# Side-chain recognition of a DUF4431 domain by a minibinder

The target is a DUF4431 domain-containing protein from Neisseriaceae, and its partner is a 67-residue minibinder.

Target sequence: MKRLLALLFLCVSLPALAYEYKYGEWVAFTGKLQTMRGGWMAIVLDKPITVVPKPGDDDGIDTPETGVRIMQLAMSSPEHFRQYRQFKGRMARVQCETLFHSHTAHHQTPVLCSVARISAPDRP

Starting binder: GKFYVVLYEDGTFILYEEDDFDYAKEQGLPYPYEPIDIGIEADTEEEALKKVDKKRKEYLKEREERR

Predicted structure:
Amino acid sequence: MKRLLALLFLCVSLPALAYEYKYGEWVAFTGKLQTMRGGWMAIVLDKPITVVPKPGDDDGIDTPETGVRIMQLAMSSPEHFRQYRQFKGRMARVQCETLFHSHTAHHQTPVLCSVARISAPDRP
Amino acid sequence: GKFYVVLYEDGTFILYEEDDFDYAKEQGLPYPYEPIDIGIEADTEEEALKKVDKKRKEYLKEREERR
């Protein structure tokens, strides 16, 4: 009984507080690059994140999302695909030009990363 | 195998190997969800990427001229 309460208390007091990110920000993530069923490309995060609109920037499209662990990579350059191939299936650093909310049927995850660059993962 | 690329109106694109493209079509490739080209195919990945890059640049130039 007391061990269960202490374990519960430790779980609550050590939440990996989901880092809060904003839509539209230039931001990078380290995670595993994984091609999903159906061929779309993603970054898989070790810990979930929360993405919210910037203060005052609520347009009804970029709604808050919690528990985000998988983001589709939106690529607009052949170089992005070549960089992806270098790290496919492994950890990598993805620089996002922006984060945005899904708003068409071709978007596979609630939050997407508009890719600027894919590179080796950062060292601690 | 063949490669296929779908180019979307926001200038992004998805490259598929043939088997993945067949699967995506059966799952409901987003017709008619505003792709601007769904018929880009090539024998190699690099050729497919060159084709879509050219079409993407032409589309963006044309769109800017309409403004």
């Amino acid at each position: 009984m007391k061990r269960l309460l202490a374990l519960l208390f430790l779980c609550v007091s050590l939440p990996a507080l989901a880092y809060e990110y904003k839509y539209g920000e230039w931001v990078a993530f380290t995670g595993k690059l994984q091609t999903m069923r159906g061929g779309w490309m993603a970054i898989v995060l070790d810990k979930p994140i929360t993405v919210v609109p910037k203060p005052g920037d609520d347009d009804g499209i970029d709604t808050p999302e919690t528990g985000v662990r998988i983001m589709q990579l939106a690529m607009s350059s052949p170089e992005h695909f070549r960089q992806y191939r270098q790290f496919k299936g492994r950890m990598a650093r993805v620089q996002c030009e922006t984060l945005f909310h899904s708003h068409t049927a071709h978007h596979q995850t609630p939050v997407l990363c508009s890719v600027a660059r894919i590179s080796a993962p950062d060292r601690p | 195998g063949k490669f296929y690329v779908v180019l979307y109106e926001d200038g992004t694109f998805i490259l598929y190997e043939e088997d993945d493209f067949d699967y995506a079509k059966e799952q409901g490739l987003p017709y008619p969800y505003e792709p601007i080209d769904i018929g880009i195919e090539a024998d190699t990945e690099e050729e497919a990427l060159k084709k879509v890059d050219k079409k993407r640049k032409e589309y963006l130039k044309e769109r800017e001229e309409r403004r």

The site on the target comprises R37 to W40, Q72, the strand and loop from A74 to S77, a helix bearing P78, F81, R82 and R85, and the loop from H103 to Q108. All structures and binding changes described here are computed, not measured. Each trial mutates the working design, meaning the best binder so far. Initially this is the starting binder, which has no reliably predicted position on the target.

Trial 1. In the presence of D10N, in a loop, and Y23D, in the first helix, predicted binding appears diminished. Neither version docks convincingly, so contacts offer no explanation, and the pair is dropped.

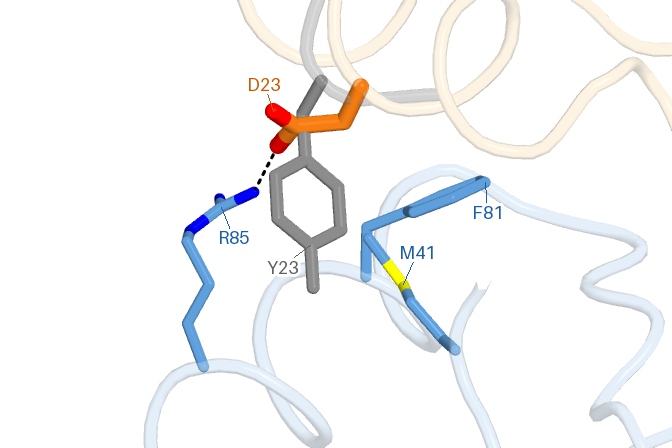
Y23D near target M41, F81 and R85, with the old binder overlaid on the new pose; old side chains are gray, new ones orange and target residues blue. These views use one predicted model apiece and draw its polar contacts as dashes; the text counts only contacts that most of the models share.

Trial 2. The R56H substitution, in the second helix, reduces predicted affinity. Histidine is shorter than arginine and usually uncharged, but without a dependable pose neither property can be blamed. R56 stays.

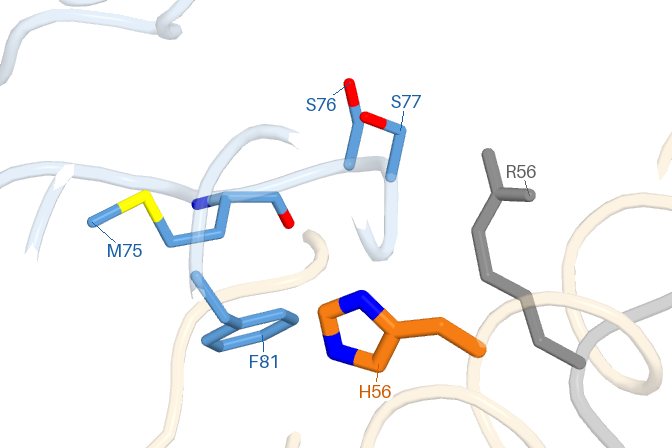
R56H beside target M75, S76, S77 and F81.

Trial 3. Y8T, in the first strand, probably makes a worse binder. An aromatic ring gives way to a small branched side chain, with the docking still unresolved. The tyrosine is retained.

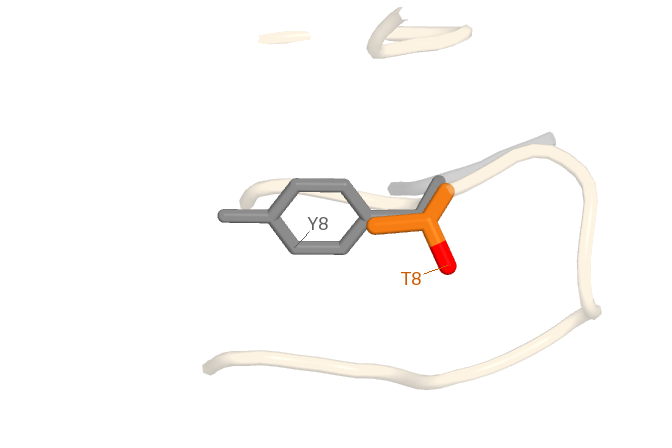
Y8T, with the old binder overlaid on the new pose and no target residue close enough to draw.

Trial 4. F13L in the second strand and L49W in the second helix probably leave the binder holding the target less tightly. One hydrophobic side chain shrinks and another grows, yet no clear interface forms. Both are discarded.

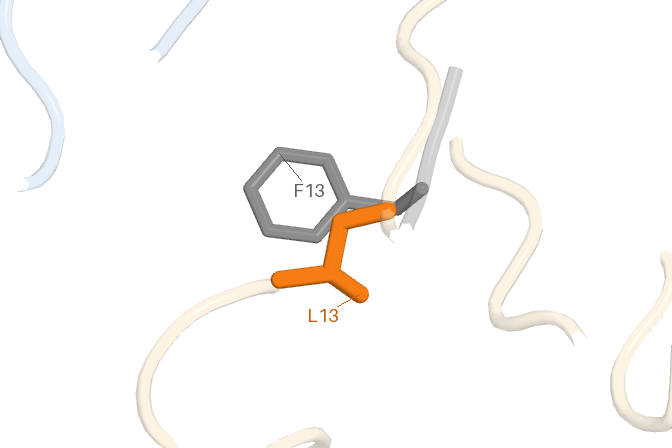
F13L, with the old binder overlaid on the new pose and no target residue within drawing range.

Trial 5. Introduced together, L15I in the second strand and R56G in the second helix compromise predicted affinity. Glycine tends to destabilize helices, although the uncertain pose leaves the cause open. Neither is kept.

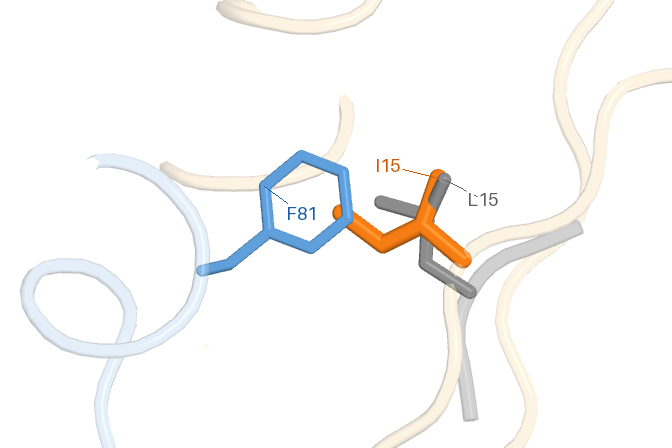
L15I next to target F81.

Trial 6. The model places I14M, in the second strand, far above the working design. A well-defined complex now appears, with M14 lying against target W40 and H106. Methionine is unbranched and flexible, and plausibly fits these rings in a way that isoleucine cannot. This variant becomes the working design.

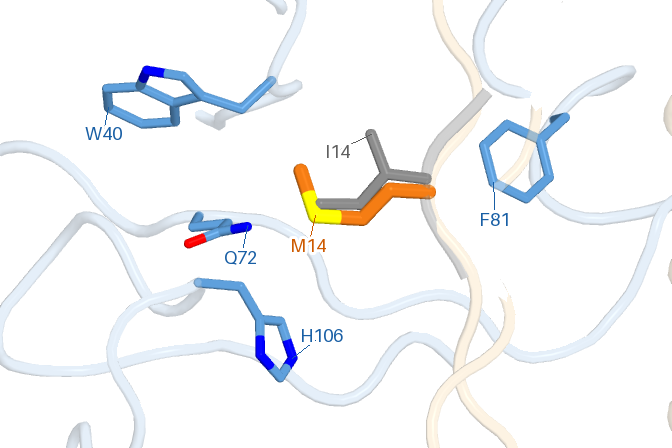
I14M among target W40, Q72, F81 and H106.

Trial 7. With Y8F and E17D in the strands and E34D in a loop, predicted binding appears enhanced. F8 rests on target H106 as the tyrosine did, and position 17 stays out of steady contact. D34 hydrogen-bonds to target T104 and H106, whereas E34 had no lasting partner. Elsewhere, binder T12 gains contact with target A74, and binder E45 loses its packing against target R85. The shorter acid may suit the histidine-rich loop, but its contribution is not isolated. All three are carried forward.

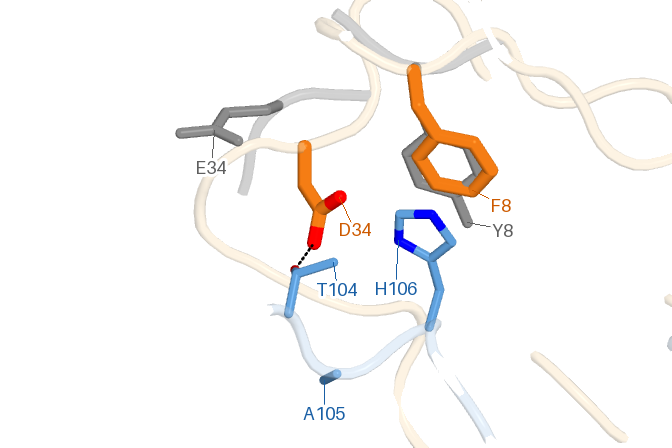
E34D and Y8F with target T104, A105 and H106.

Trial 8. The F8T substitution sharply reduces predicted affinity. The phenylalanine lay against target H106, and with threonine the binder no longer docks reliably. A ring here likely supports the interface, the binder's own fold, or both. F8 remains.

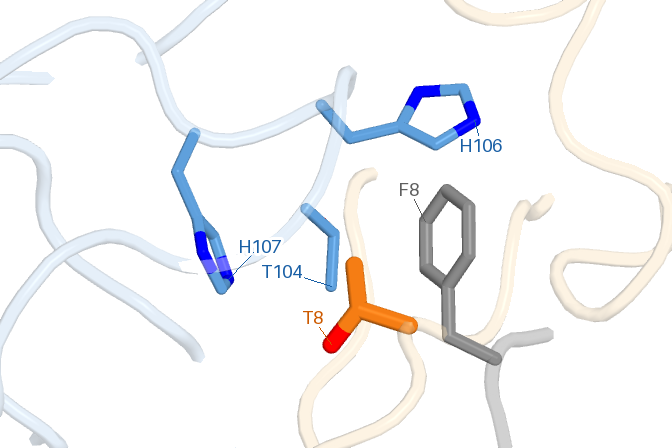
F8T near target T104, H106 and H107.

Trial 9. F13K, combined with the loop mutation Y33H, probably makes a much worse binder. F13 had formed a backbone hydrogen bond with target M75 and covered S76, S77, P78 and F81, while Y33 only grazed target T104. The defined pose is lost, perhaps because lysine brings a charge to a patch suited to nonpolar packing. The pair is rejected.

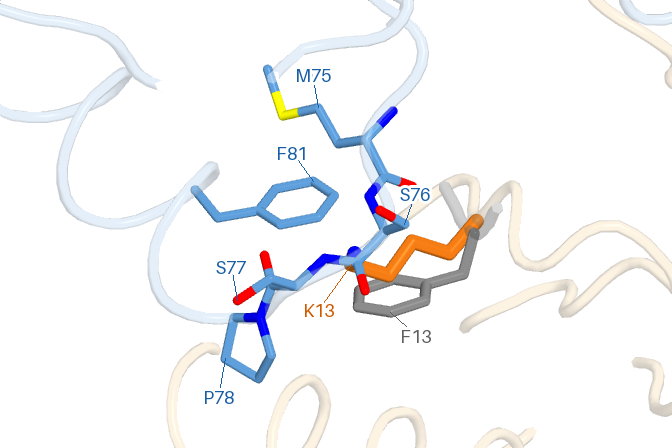
F13K against target M75 to P78 and F81, with the variant overlaid on the earlier pose.

Trial 10. The loop mutations L29W and P35T probably leave the binder holding the target more tightly. L29 made no steady contact, but W29 reaches target G38, W40 and Q108. Position 35 is uninvolved before and after. The broad indole ring is the likelier contributor, although the two are not tested apart. Both join the working design.

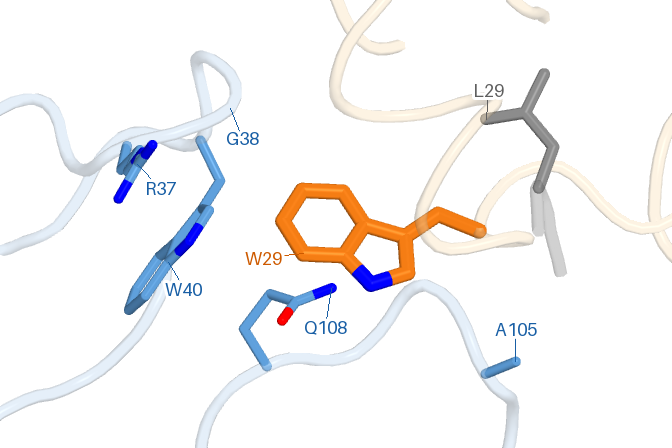
L29W with target R37, G38, W40, A105 and Q108.

Trial 11. Introduced together, L15F and the second-helix mutation D53K severely compromise predicted affinity. L15 had rested on target F81 and D53 on target P78, but the variant finds no dependable pose. Crowding by the ring or the reversal of charge could be responsible, and neither mutation is kept.

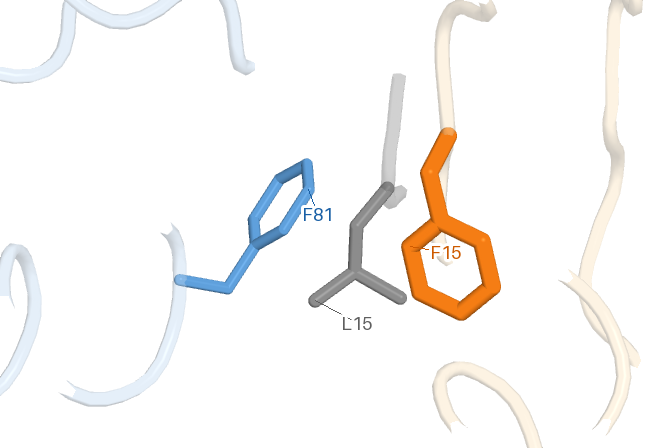
L15F beside target F81, with the variant overlaid on the earlier pose.

Trial 12. The model places P32K, in a loop, about level with the working design. Lysine touches target A105, where proline had no regular contact. An added contact evidently need not improve a design, and P32 stays.

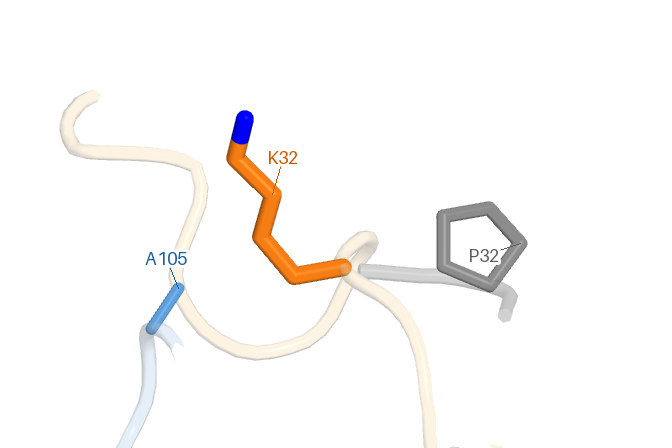
P32K near target A105, with the old binder overlaid on the new pose.

Trial 13. In the presence of F13L, L15M and D34N, predicted binding appears diminished. L13 and M15 keep their predecessors' partners, but N34 gives up the hydrogen bonds to target T104 and H106 and only brushes T104. Binder Y16 gains contact with target G38, while binder T12 loses target M75. The neutral amide may be a poorer acceptor than the carboxylate, though the other mutations could share the cost. The set is dropped.

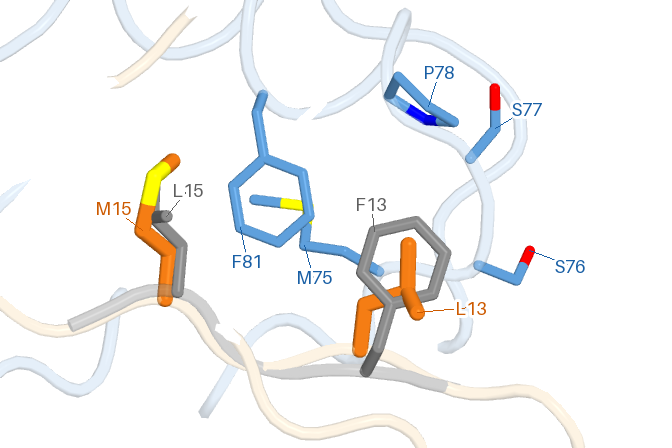
F13L and L15M with target M75 to P78 and F81.

Trial 14. The combined F8D, F13I and R56H substitutions greatly reduce predicted affinity. D8 still contacts target H106 and adds a hydrogen bond to it. I13 retains the partners of F13, and H56, like R56, packs against target S76 and bonds to its backbone. Binder D10 and W29 gain hydrogen bonds to target H103 and Q108 respectively, while binder T12 loses target M75. These contacts hardly explain so large a fall; removing two aromatic rings may impair the fit. None is adopted.

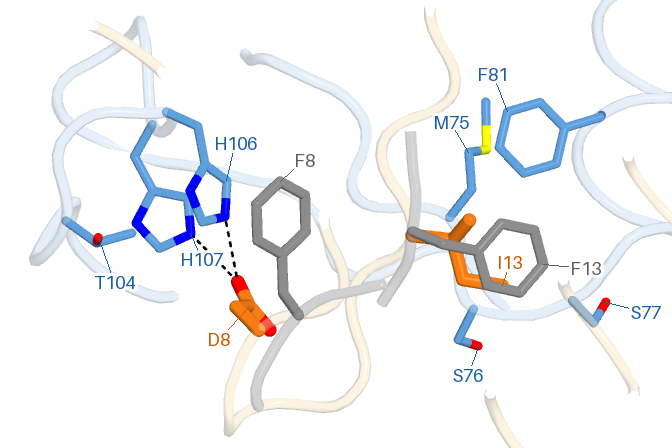
F13I and F8D with target M75 to S77, F81, T104, H106 and H107.

Trial 15. T12M, D20H and L49W together probably make a far worse binder. Previously, T12 in the second strand met target A74 and M75, D20 in the first helix met target G38 and G39, and L49 met target P78 and F81. The variant has no settled pose. Every replacement is larger, which suggests crowding without identifying where, and all are discarded.

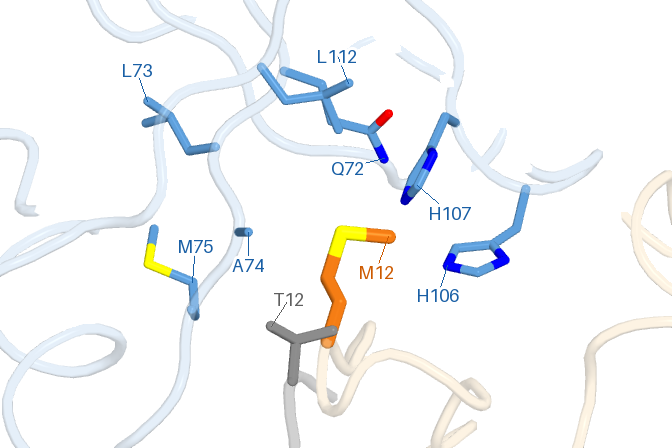
T12M among target Q72 to M75, H106, H107 and L112.

Trial 16. D53Y probably leaves the binder holding the target less tightly. Tyrosine keeps the contact with target P78 and adds S77, so lost packing is not the explanation. A small or acidic side chain may be preferred here, consistent with trial 11. D53 is retained.

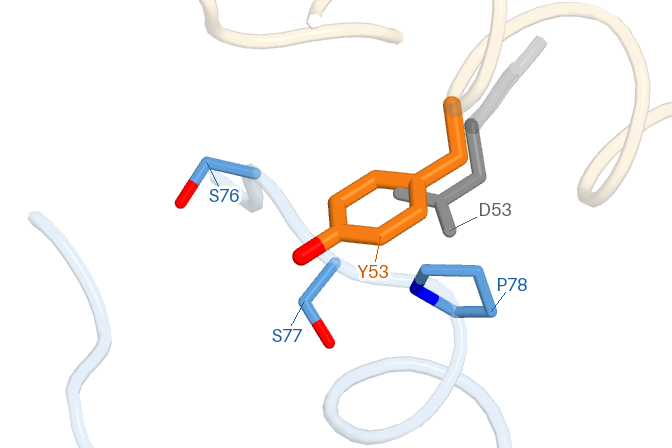
D53Y beside target S76, S77 and P78.

Trial 17. Introduced together, T12S and W29K compromise predicted affinity. S12 only skims target A74, M75, S76 and H106, where threonine lay firmly on the first two. K29 merely brushes target A105 and Q108, giving up the tryptophan's hold on G38 and W40. Both mutations remove nonpolar surface, a plausible shared cause, and neither is kept.

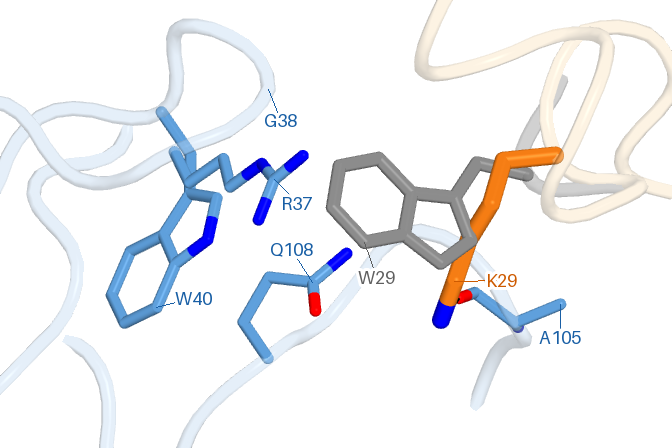
W29K with target R37, G38, W40, A105 and Q108.

Trial 18. The model places G11A in the second strand, with K55R in the second helix, above the working design. G11 lightly touched target M75 and S76, and A11 grazes only S76. Position 55 has no steady partner in either form. Binder Y33 gains a hydrogen bond to target T104, so the benefit may be indirect. Both mutations are carried forward.

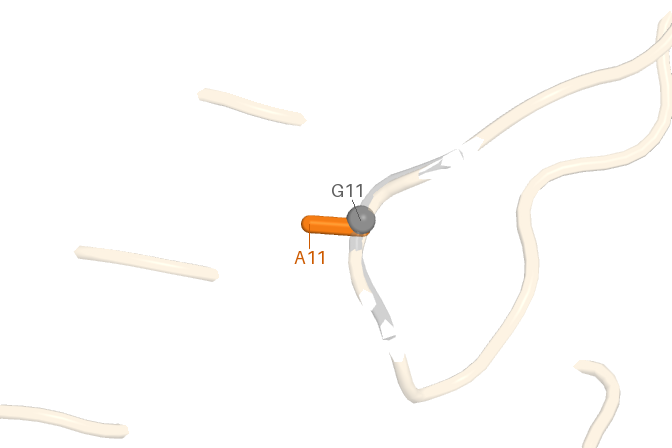
G11A, with no target residue near enough to draw.

Trial 19. With I40F in a binder loop, predicted binding appears diminished. Neither side chain contacts the target steadily. Binder F13, P30 and D34 gain packing against target P78, A105 and H106 respectively, but binder W29 loses target G38, W40 and Q108. The ring may shift the binder at the tryptophan's expense, and the mutation is dropped.

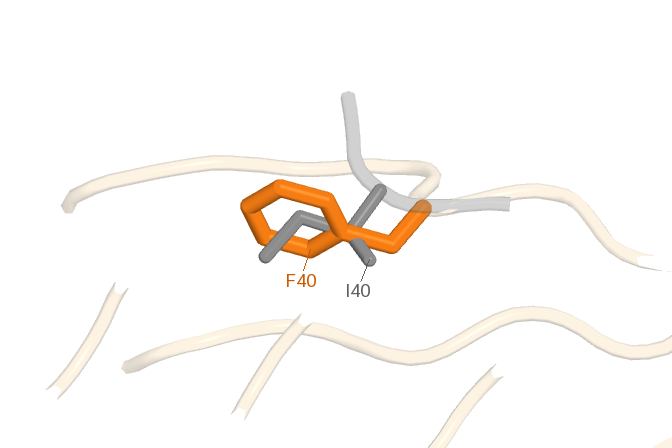
Binder I40F, with no target residue within drawing range.

The best design is that of trial 18, carrying Y8F, G11A, I14M, E17D, L29W, E34D, P35T and K55R. It is predicted to bind far better than the starting binder, through a confidently modelled interface.

Final binder: GKFYVVLFEDATFMLYDEDDFDYAKEQGWPYPYDTIDIGIEADTEEEALKKVDKRRKEYLKEREERR

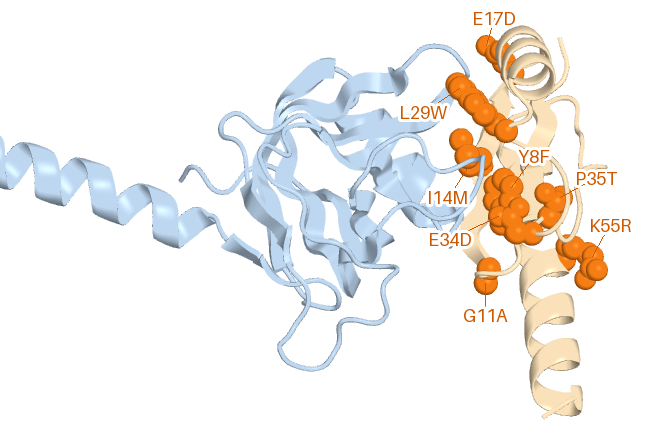
The final complex, with the target pale blue, the binder pale orange and side chains that differ from the start as orange spheres.

The predictions favor a binder whose second strand bonds to the target backbone at M75 and presents fitted, largely nonpolar side chains: T12 to target A74 and M75, F13 to target S76, S77 and F81, M14 to target W40, and L15 to target F81. Aromatic rings are favored on the flank, with binder F8 on target H106, and binder W29 across target G38, W40, H106 and Q108. Methionine at 14 and the ring at 8 have the clearest support from single mutations.

Polar groups complete the modelled interface. Binder Y33 hydrogen-bonds to target T104, and the short acid D34 to both T104 and H106, while binder D20 and Y23 rest along target R37 to G39. In the binder's second helix, L49 covers target P78 and F81, D53 meets P78, and R56 bonds to the backbone of S76. The acids E45 and E46, never themselves mutated, form salt bridges with target R85, and E46 also with R82.

The predictions disfavor a small polar residue at binder position 8 and an aromatic ring at 40 or 53. With less certainty, since the mutations came in groups, they also disfavor replacing F13, W29 or D34 and enlarging T12, L15, D20 or L49.